The target is a (S)-ureidoglycine aminohydrolase cupin domain-containing protein from Burkholderiales, and the sequence used here may be just one domain of it. The site spans several strands, the nearby loops and a helical position, mixing hydrophobic, polar and charged side chains.

Target sequence: MRYPIAFTTNRVAPEPIAPAPDRVLRGDPQQLAWNHYTDATGQFSAGIWQGEPGAWRVCYDPHEEEFCVLLEGHMTLTADDGAAQEFRVGDAFVVPGGFTGIWENHTRVRKHYAIMALKKN

The binder is a nanobody (VHH), starting from this sequence: EVQLVESGGGLVQPGGSLTLSCAASGSVSGNYAFAWYRQAPGKKRELVAGIKPAGRTDYMDSVKGRFTISRDNAKNSVYLQMNSLRAEDTAVYYCAARHFLAGSYNYWGQGTLVTVSS

Predicted structure:
Amino acid sequence: MRYPIAFTTNRVAPEPIAPAPDRVLRGDPQQLAWNHYTDATGQFSAGIWQGEPGAWRVCYDPHEEEFCVLLEGHMTLTADDGAAQEFRVGDAFVVPGGFTGIWENHTRVRKHYAIMALKKN
Amino acid sequence: EVQLVESGGGLVQPGGSLTLSCAASGSVSGNYAFAWYRQAPGKKRELVAGIKPAGRTDYMDSVKGRFTISRDNAKNSVYLQMNSLRAEDTAVYYCAARHFLAGSYNYWGQGTLVTVSS
């Protein structure tokens, strides 16, 4: 029998994450992740991410899609062509596969995430 | 902090086999993806094979059927079994790691040289 997993009661140790040093543009954007669930195929994961203020370059795998809901803070995603979008508490967004640009946390940011990683054809 | 140490490189004849090993230590977990990259002199570094946290694997086309990536989470180790080696496989091979939430591989080993002599 499989049951829903509530993040509030599911005990997961946070894992520290940092961007590669050569990708960091500003600050010291240390991160924590509570990965509450990964399905048996490894294609779907969901949890909580927290990042300190800073800016760093990101490059999403073409076959990965990330759904985000901001729980705390204020951030900007700027595409390589300079198009920028700000997100605040309560905003939901998708970072599509293949996105390249700059992730900037103006404050500490916390978010729920869900990530789908598709098989290559 | 994650540290990666490769071993198993060497000189091998065409058609031969080698097993590369990568020992991971530090704050590594089952939530890490690993990959083998290679770089021949004067060429750009290229992805050879990857293995995701749940064990799913992926390969560049030219190595499919010849190379096998695997991981042993109990030992925090990653392996690349290389069979039917060709001269074009000559390169320095690098182990790389990332948390699956990181946007790029941010931990790299020092590399191990594989030479396939014709």

All structures and binding outcomes described here come from computational prediction, and none has been measured. Residues are numbered sequentially along each chain, without an antibody numbering scheme.

At the start, the binder's Ser29 and Asn31 (CDR1) and His99 (CDR3) hydrogen-bond to target Glu15. Its Arg56 (CDR2) rests against target Lys119, while its Phe100 and Leu101 (CDR3) lie on the target's strands. Each round makes substitutions in the template, meaning the best design so far, and is compared with it.

## Round 1: F100L

Q: What does F100L do in CDR3?

A: Predicted affinity is about unchanged, and the template stays. Phe100 lies against target Asn35, Ser45 and Ile115, whereas the smaller leucine keeps only Ser45. Elsewhere, binder Asn31 gains a hydrogen bond to target Asn35, and binder Lys52 a salt bridge to target Glu64, which may offset the lost packing.

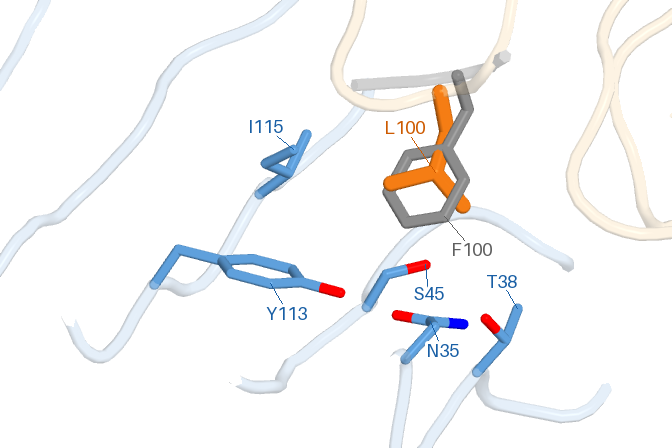
F100L is shown with the old side chain in gray, the new one in orange, and target residues including Asn35, Ser45 and Ile115 in blue. Only one of the repeated predictions is pictured each time, with dashes for its possible hydrogen bonds; the discussion ignores those that don't recur across predictions.

## Round 2: N106Q

Q: How does N106Q, a longer amide in CDR3, fare?

A: N106Q is about level by the score and is not kept. Asn106 hydrogen-bonds to the backbone of target Ala18 and touches target Ala20, while glutamine only grazes them. The contacts do not explain why this loss costs so little.

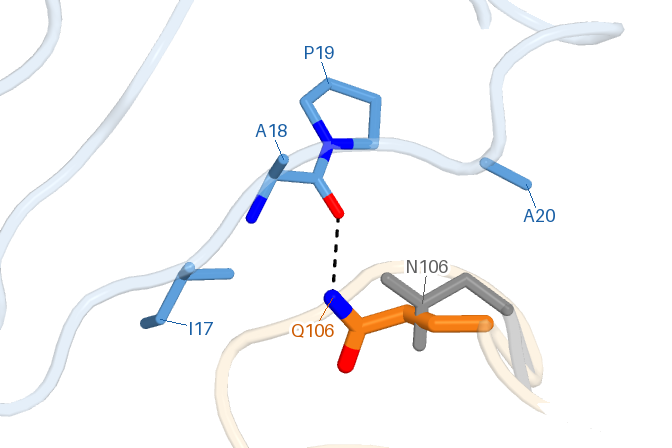
N106Q appears beside target Ala18, Pro19 and Ala20.

## Round 3: A54V

Q: What follows from A54V in CDR2?

A: Predicted affinity rises, and A54V enters the template. Alanine hardly reaches target Ala40, Thr41 and Gly42. Valine settles against the target's loop residues Gly42, Gln43 and Lys119, so its extra methyl groups probably fill space that alanine leaves open.

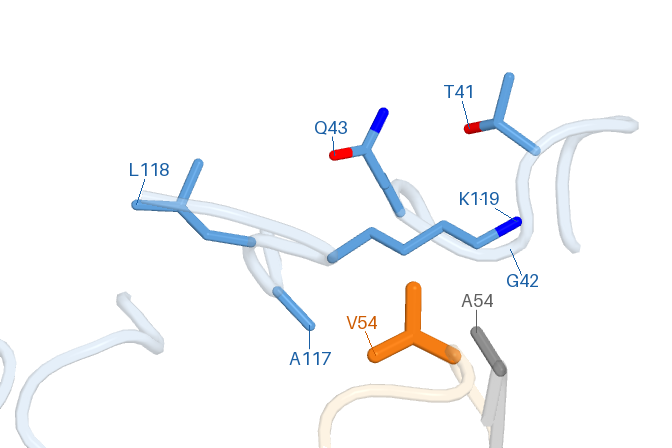
A54V is shown near target Gly42, Gln43 and Lys119, with the old binder laid onto the new pose.

## Round 4: Y32V

Q: What happens when Y32V replaces a ring in CDR1 with a branched side chain?

A: The result is a far poorer predicted binder, so Tyr32 stays. Tyrosine only brushes target Glu15 and Pro16, and valine makes no lasting contact. So small a change at the interface does not explain the drop, though the ring may help shape the binder's own loops.

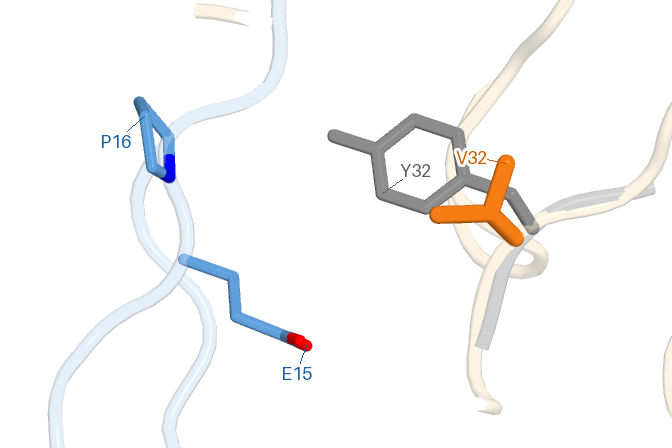
Y32V is drawn with target Glu15 and Pro16.

## Round 5: L101I

Q: How does L101I, which moves a side-chain branch in CDR3, compare?

A: L101I is superior by the score and is carried forward. Isoleucine keeps leucine's contacts with target Ile17, Tyr113 and Ile115 and adds Ala33, suggesting a closer fit to this hydrophobic patch. Binder Arg98 also gains a salt bridge to target Glu64, and binder Gly103 a backbone hydrogen bond to target Cys59. These gains may outweigh losses that include the hydrogen bond from binder Arg56 to the backbone of target Leu118.

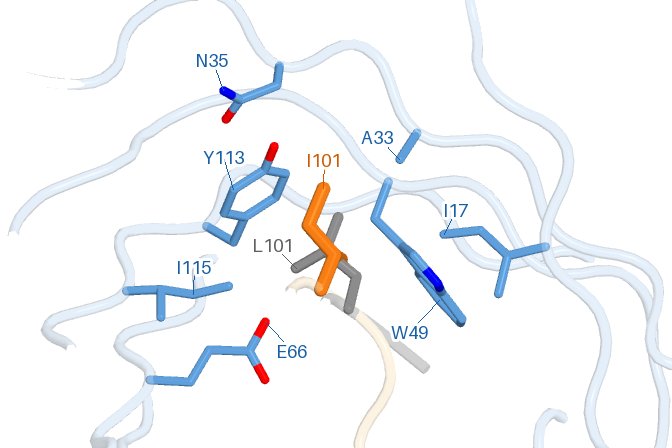
L101I sits among target Ile17, Ala33, Tyr113 and Ile115.

## Round 6: A102M+S104D

Q: What is the joint effect of A102M+S104D in CDR3?

A: Predicted affinity falls, and the pair is set aside. Ala102 just skims target Ile17, while methionine lies along Ile17, Ala18 and Pro19. Asp104 forms a salt bridge with target Arg23, replacing serine's hydrogen bond to the target Arg57 backbone and its packing against Val58 and Cys59.

The backbone bond between binder Gly103 and target Cys59 also goes, as does the contact of binder Ile101 with target Ala33. The loop may sit less well, but neither substitution can be blamed alone.

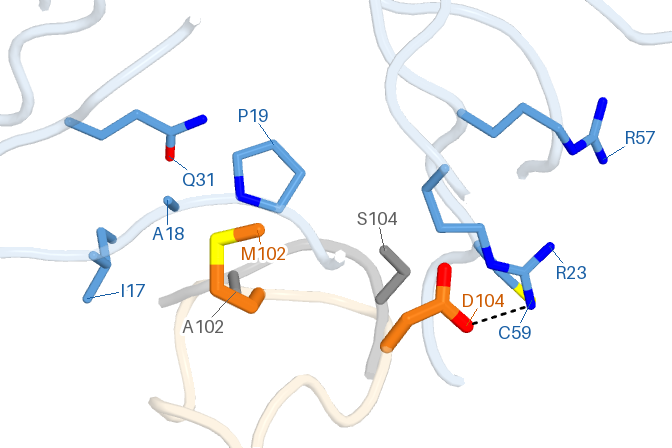
A102M+S104D is shown with target Ile17, Pro19, Arg23 and Cys59.

## Round 7: K52G

Q: What comes of K52G in CDR2?

A: K52G is far inferior by the score and is dropped. In the template, Lys52 forms salt bridges with target Asp61 and Glu64. With glycine, the binder cannot be placed reliably, so no new contacts can be read. Losing the positive charge is a likely cause, and added backbone flexibility may contribute.

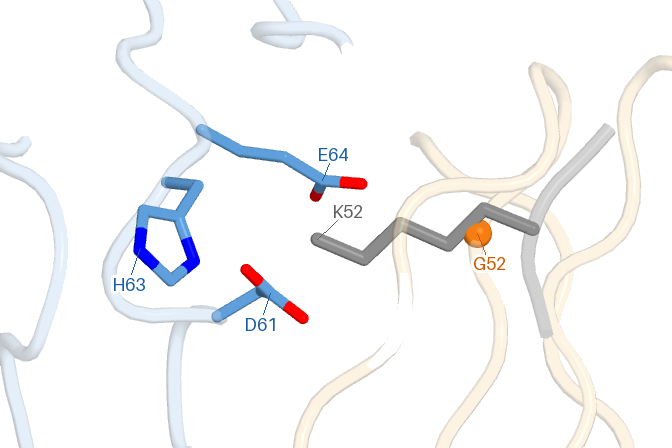
K52G is drawn near target Asp61, His63 and Glu64.

## Round 8: N106Q

Q: How does N106Q fare now that the template carries A54V+L101I?

A: This time it gives a better predicted binder and joins the template. Glutamine keeps the hydrogen bond to the backbone of target Ala18 but gives up asparagine's packing against Ala18, Pro19 and Ala20. These contacts do not account for the gain. Still, the contrast with round 2 shows that a substitution's effect can depend on the rest of the design.

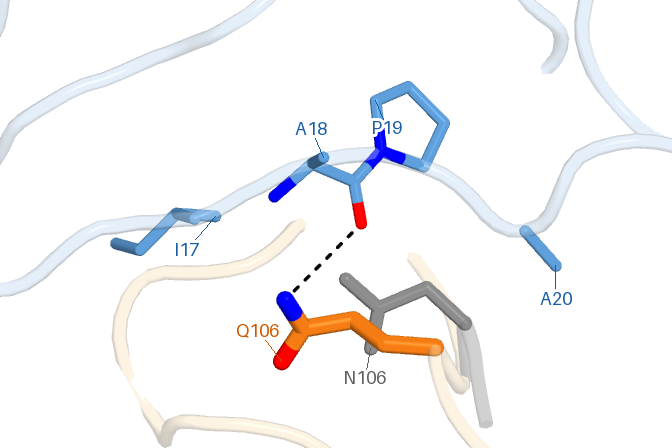
N106Q lies alongside the target stretch from Ile17 to Ala20.

## Round 9: R56L

Q: What does R56L, a hydrophobic replacement in CDR2, bring?

A: Predicted affinity falls sharply, and Arg56 is retained. Arginine hydrogen-bonds to target His63 and Asn121 and rests against His63 and Lys119. Leucine touches target Gln43 and Lys119, but its side chain cannot form hydrogen bonds. Binder Val54 also loses packing, and binder Asp58 comes close to target Asp61, so repulsion may compound the loss of polar contacts.

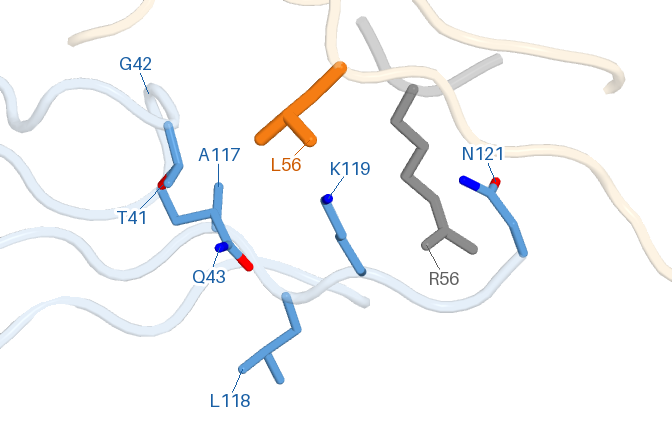
R56L appears with target Gln43, Lys119 and Asn121.

## Round 10: K52R

Q: How does K52R, exchanging one basic CDR2 residue for another, turn out?

A: K52R makes a much poorer predicted binder and is not adopted. Arginine keeps the salt bridge to target Glu64 and touches Ala117, but loses lysine's hold on Asp61. Taken with round 7, this suggests that positive charge is not enough, and that lysine's shape places the charge suitably between the acids.

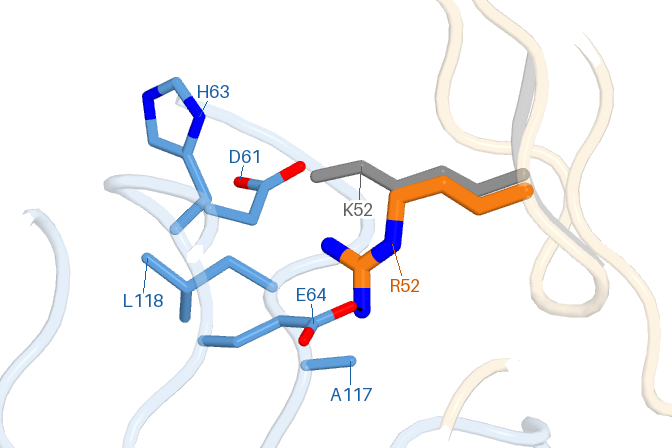
K52R is shown beside target Asp61, Glu64 and Ala117.

## Round 11: H99Y

Q: What is the effect of H99Y in CDR3?

A: H99Y is inferior by the score, leaving the template unchanged. Like histidine, tyrosine lies against target Glu15 and Ile17, but it lacks the hydrogen bond to Glu15, which now bonds to binder Tyr32. Binder Lys52 and Arg98 lose their salt bridges to target Glu64, and binder Arg56 its hydrogen bond to target His63. These indirect losses may explain the decline.

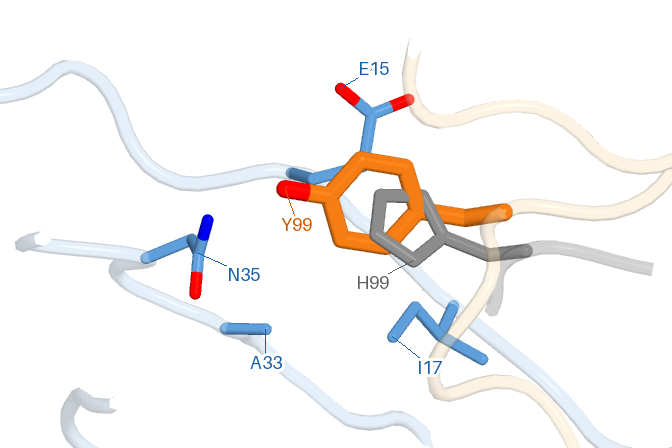
H99Y is drawn next to target Glu15 and Ile17.

## Round 12: H99Y+I101L

Q: Where does the CDR3 pair H99Y+I101L lead?

A: Predicted affinity falls, and neither substitution is kept. Tyr99 again packs without histidine's hydrogen bond, and the salt bridges to target Glu64 again disappear. The binder shifts, with Leu101 touching only target Tyr113 where isoleucine also reaches Ile17, Ala33, Asn35 and Ile115. Because H99Y alone is also unfavorable, leucine's share of the loss is uncertain.

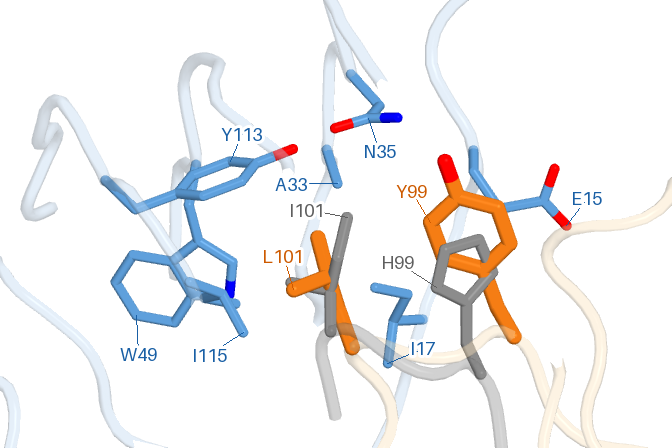
H99Y+I101L is shown with target Glu15, Ile17, Tyr113 and Ile115.

## Round 13: F100L

Q: What does F100L do in the current template?

A: It now yields a poorer predicted binder, so Phe100 remains. Leucine keeps contact with target Ser45 but trades Ile115 for Asn35. The binder moves, its Lys52 losing packing against target Asp61 and its Val54 against target Gln43 and Lys119. The ring may support a pose that matters more here than in round 1.

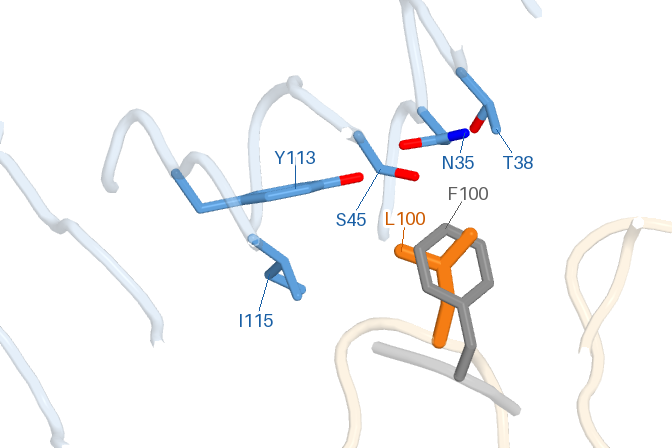
F100L appears near target Asn35, Ser45 and Ile115.

## Round 14: Y32S+F100Y

Q: How does Y32S+F100Y, spanning CDR1 and CDR3, perform?

A: By the score this pair is far inferior, and it is discarded. In the template, Tyr32 has no persistent target contact, and Phe100 touches target Ser45 and Ile115. The variant has no dependable predicted placement. Round 4 makes the loss of Tyr32 a suspect, but the added hydroxyl at binder position 100 could also matter.

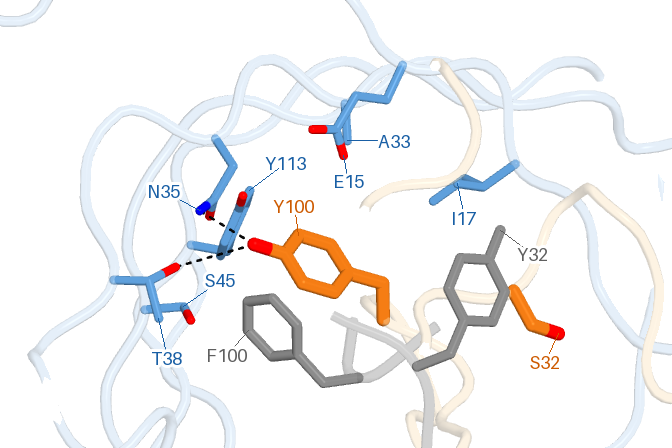
Y32S+F100Y is drawn with target Glu15, Asn35 and Ser45.

## Round 15: R98H

Q: What results from R98H in CDR3?

A: Predicted affinity falls steeply, and the template keeps Arg98. Arginine forms a salt bridge with target Glu64, whereas the shorter, mostly neutral histidine finds no stable partner. The pose changes, separating binder Arg56 from target Lys119 and Asn121, and binder Ile101 from target Ile115. The salt bridge probably helps to position the wider interface.

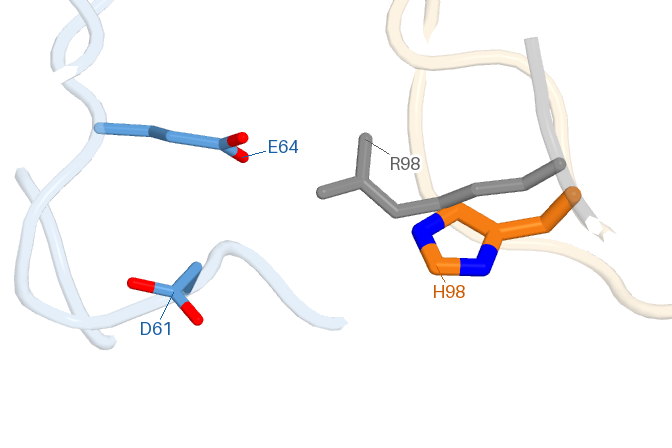
R98H is shown with target Asp61 and Glu64.

## Round 16: H99Y+S104D

Q: What happens with H99Y+S104D in CDR3?

A: The pair gives a better predicted binder and becomes the template. Ser104 now only grazes target Arg23, Arg57 and Cys59, whereas aspartate forms a salt bridge with Arg23 and rests against Cys59. Tyr99 keeps histidine's packing against target Glu15 and Ile17, while binder Tyr32 takes over the hydrogen bond to Glu15.

Round 11 tests H99Y alone on the same template, so S104D helps when Tyr99 is present. The likely reasons are its new salt bridge and the survival of those to target Glu64. Whether S104D would help alone is untested.

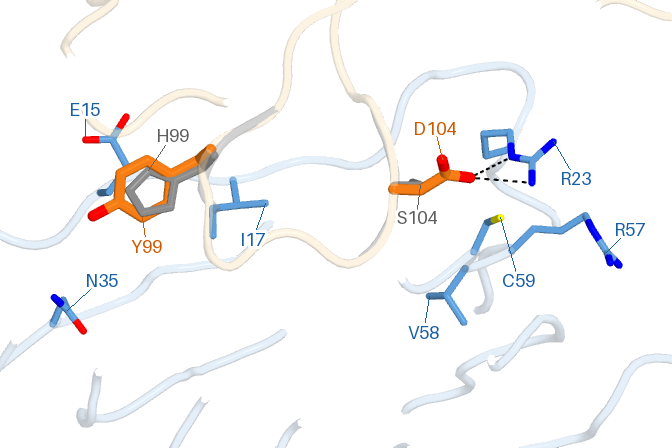
H99Y+S104D appears with target Glu15, Ile17, Arg23 and Cys59.

## The resulting design

The best design overall comes from round 16 and carries A54V+H99Y+L101I+S104D+N106Q. It is a far better predicted binder than the starting nanobody, and its interface is modelled with confidence.

Final sequence: EVQLVESGGGLVQPGGSLTLSCAASGSVSGNYAFAWYRQAPGKKRELVAGIKPVGRTDYMDSVKGRFTISRDNAKNSVYLQMNSLRAEDTAVYYCAARYFIAGDYQYWGQGTLVTVSS

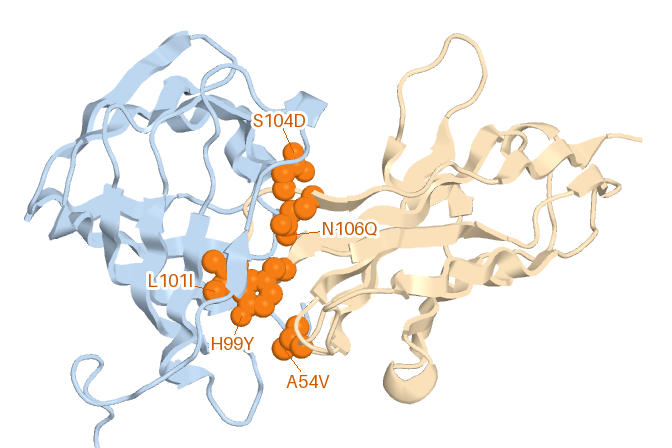
The whole final complex is shown with the target in pale blue, the binder in pale orange, and side chains that differ from the start as orange spheres.

## What this target wants from a binder

The predictions favor specific basic side chains facing the region of target Asp61, His63 and Glu64: lysine at binder position 52 and arginine at 56 and 98. On the strands, they favor binder Ile101 against target Ile17, Ala33, Tyr113 and Ile115, with binder Phe100 beside it. Binder Val54 adds packing against the target's loops.

They also favor binder Asp104 opposite target Arg23, in combination with binder Tyr99 over target Glu15 and Ile17. Hydrogen bonds complete the modelled interface, from binder Tyr32 to target Glu15, and from binder Gly103 and Gln106 to the target backbone at Cys59 and Ala18 respectively.

On the binder, the predictions argue against replacing the basic residues at 52, 56 and 98, even with the conservative K52R, and against shrinking Tyr32 or Phe100. They also disfavor Tyr99 without Asp104, and the A102M+S104D pair. A new contact is expected to help most when the existing salt bridges and hydrophobic packing stay in place.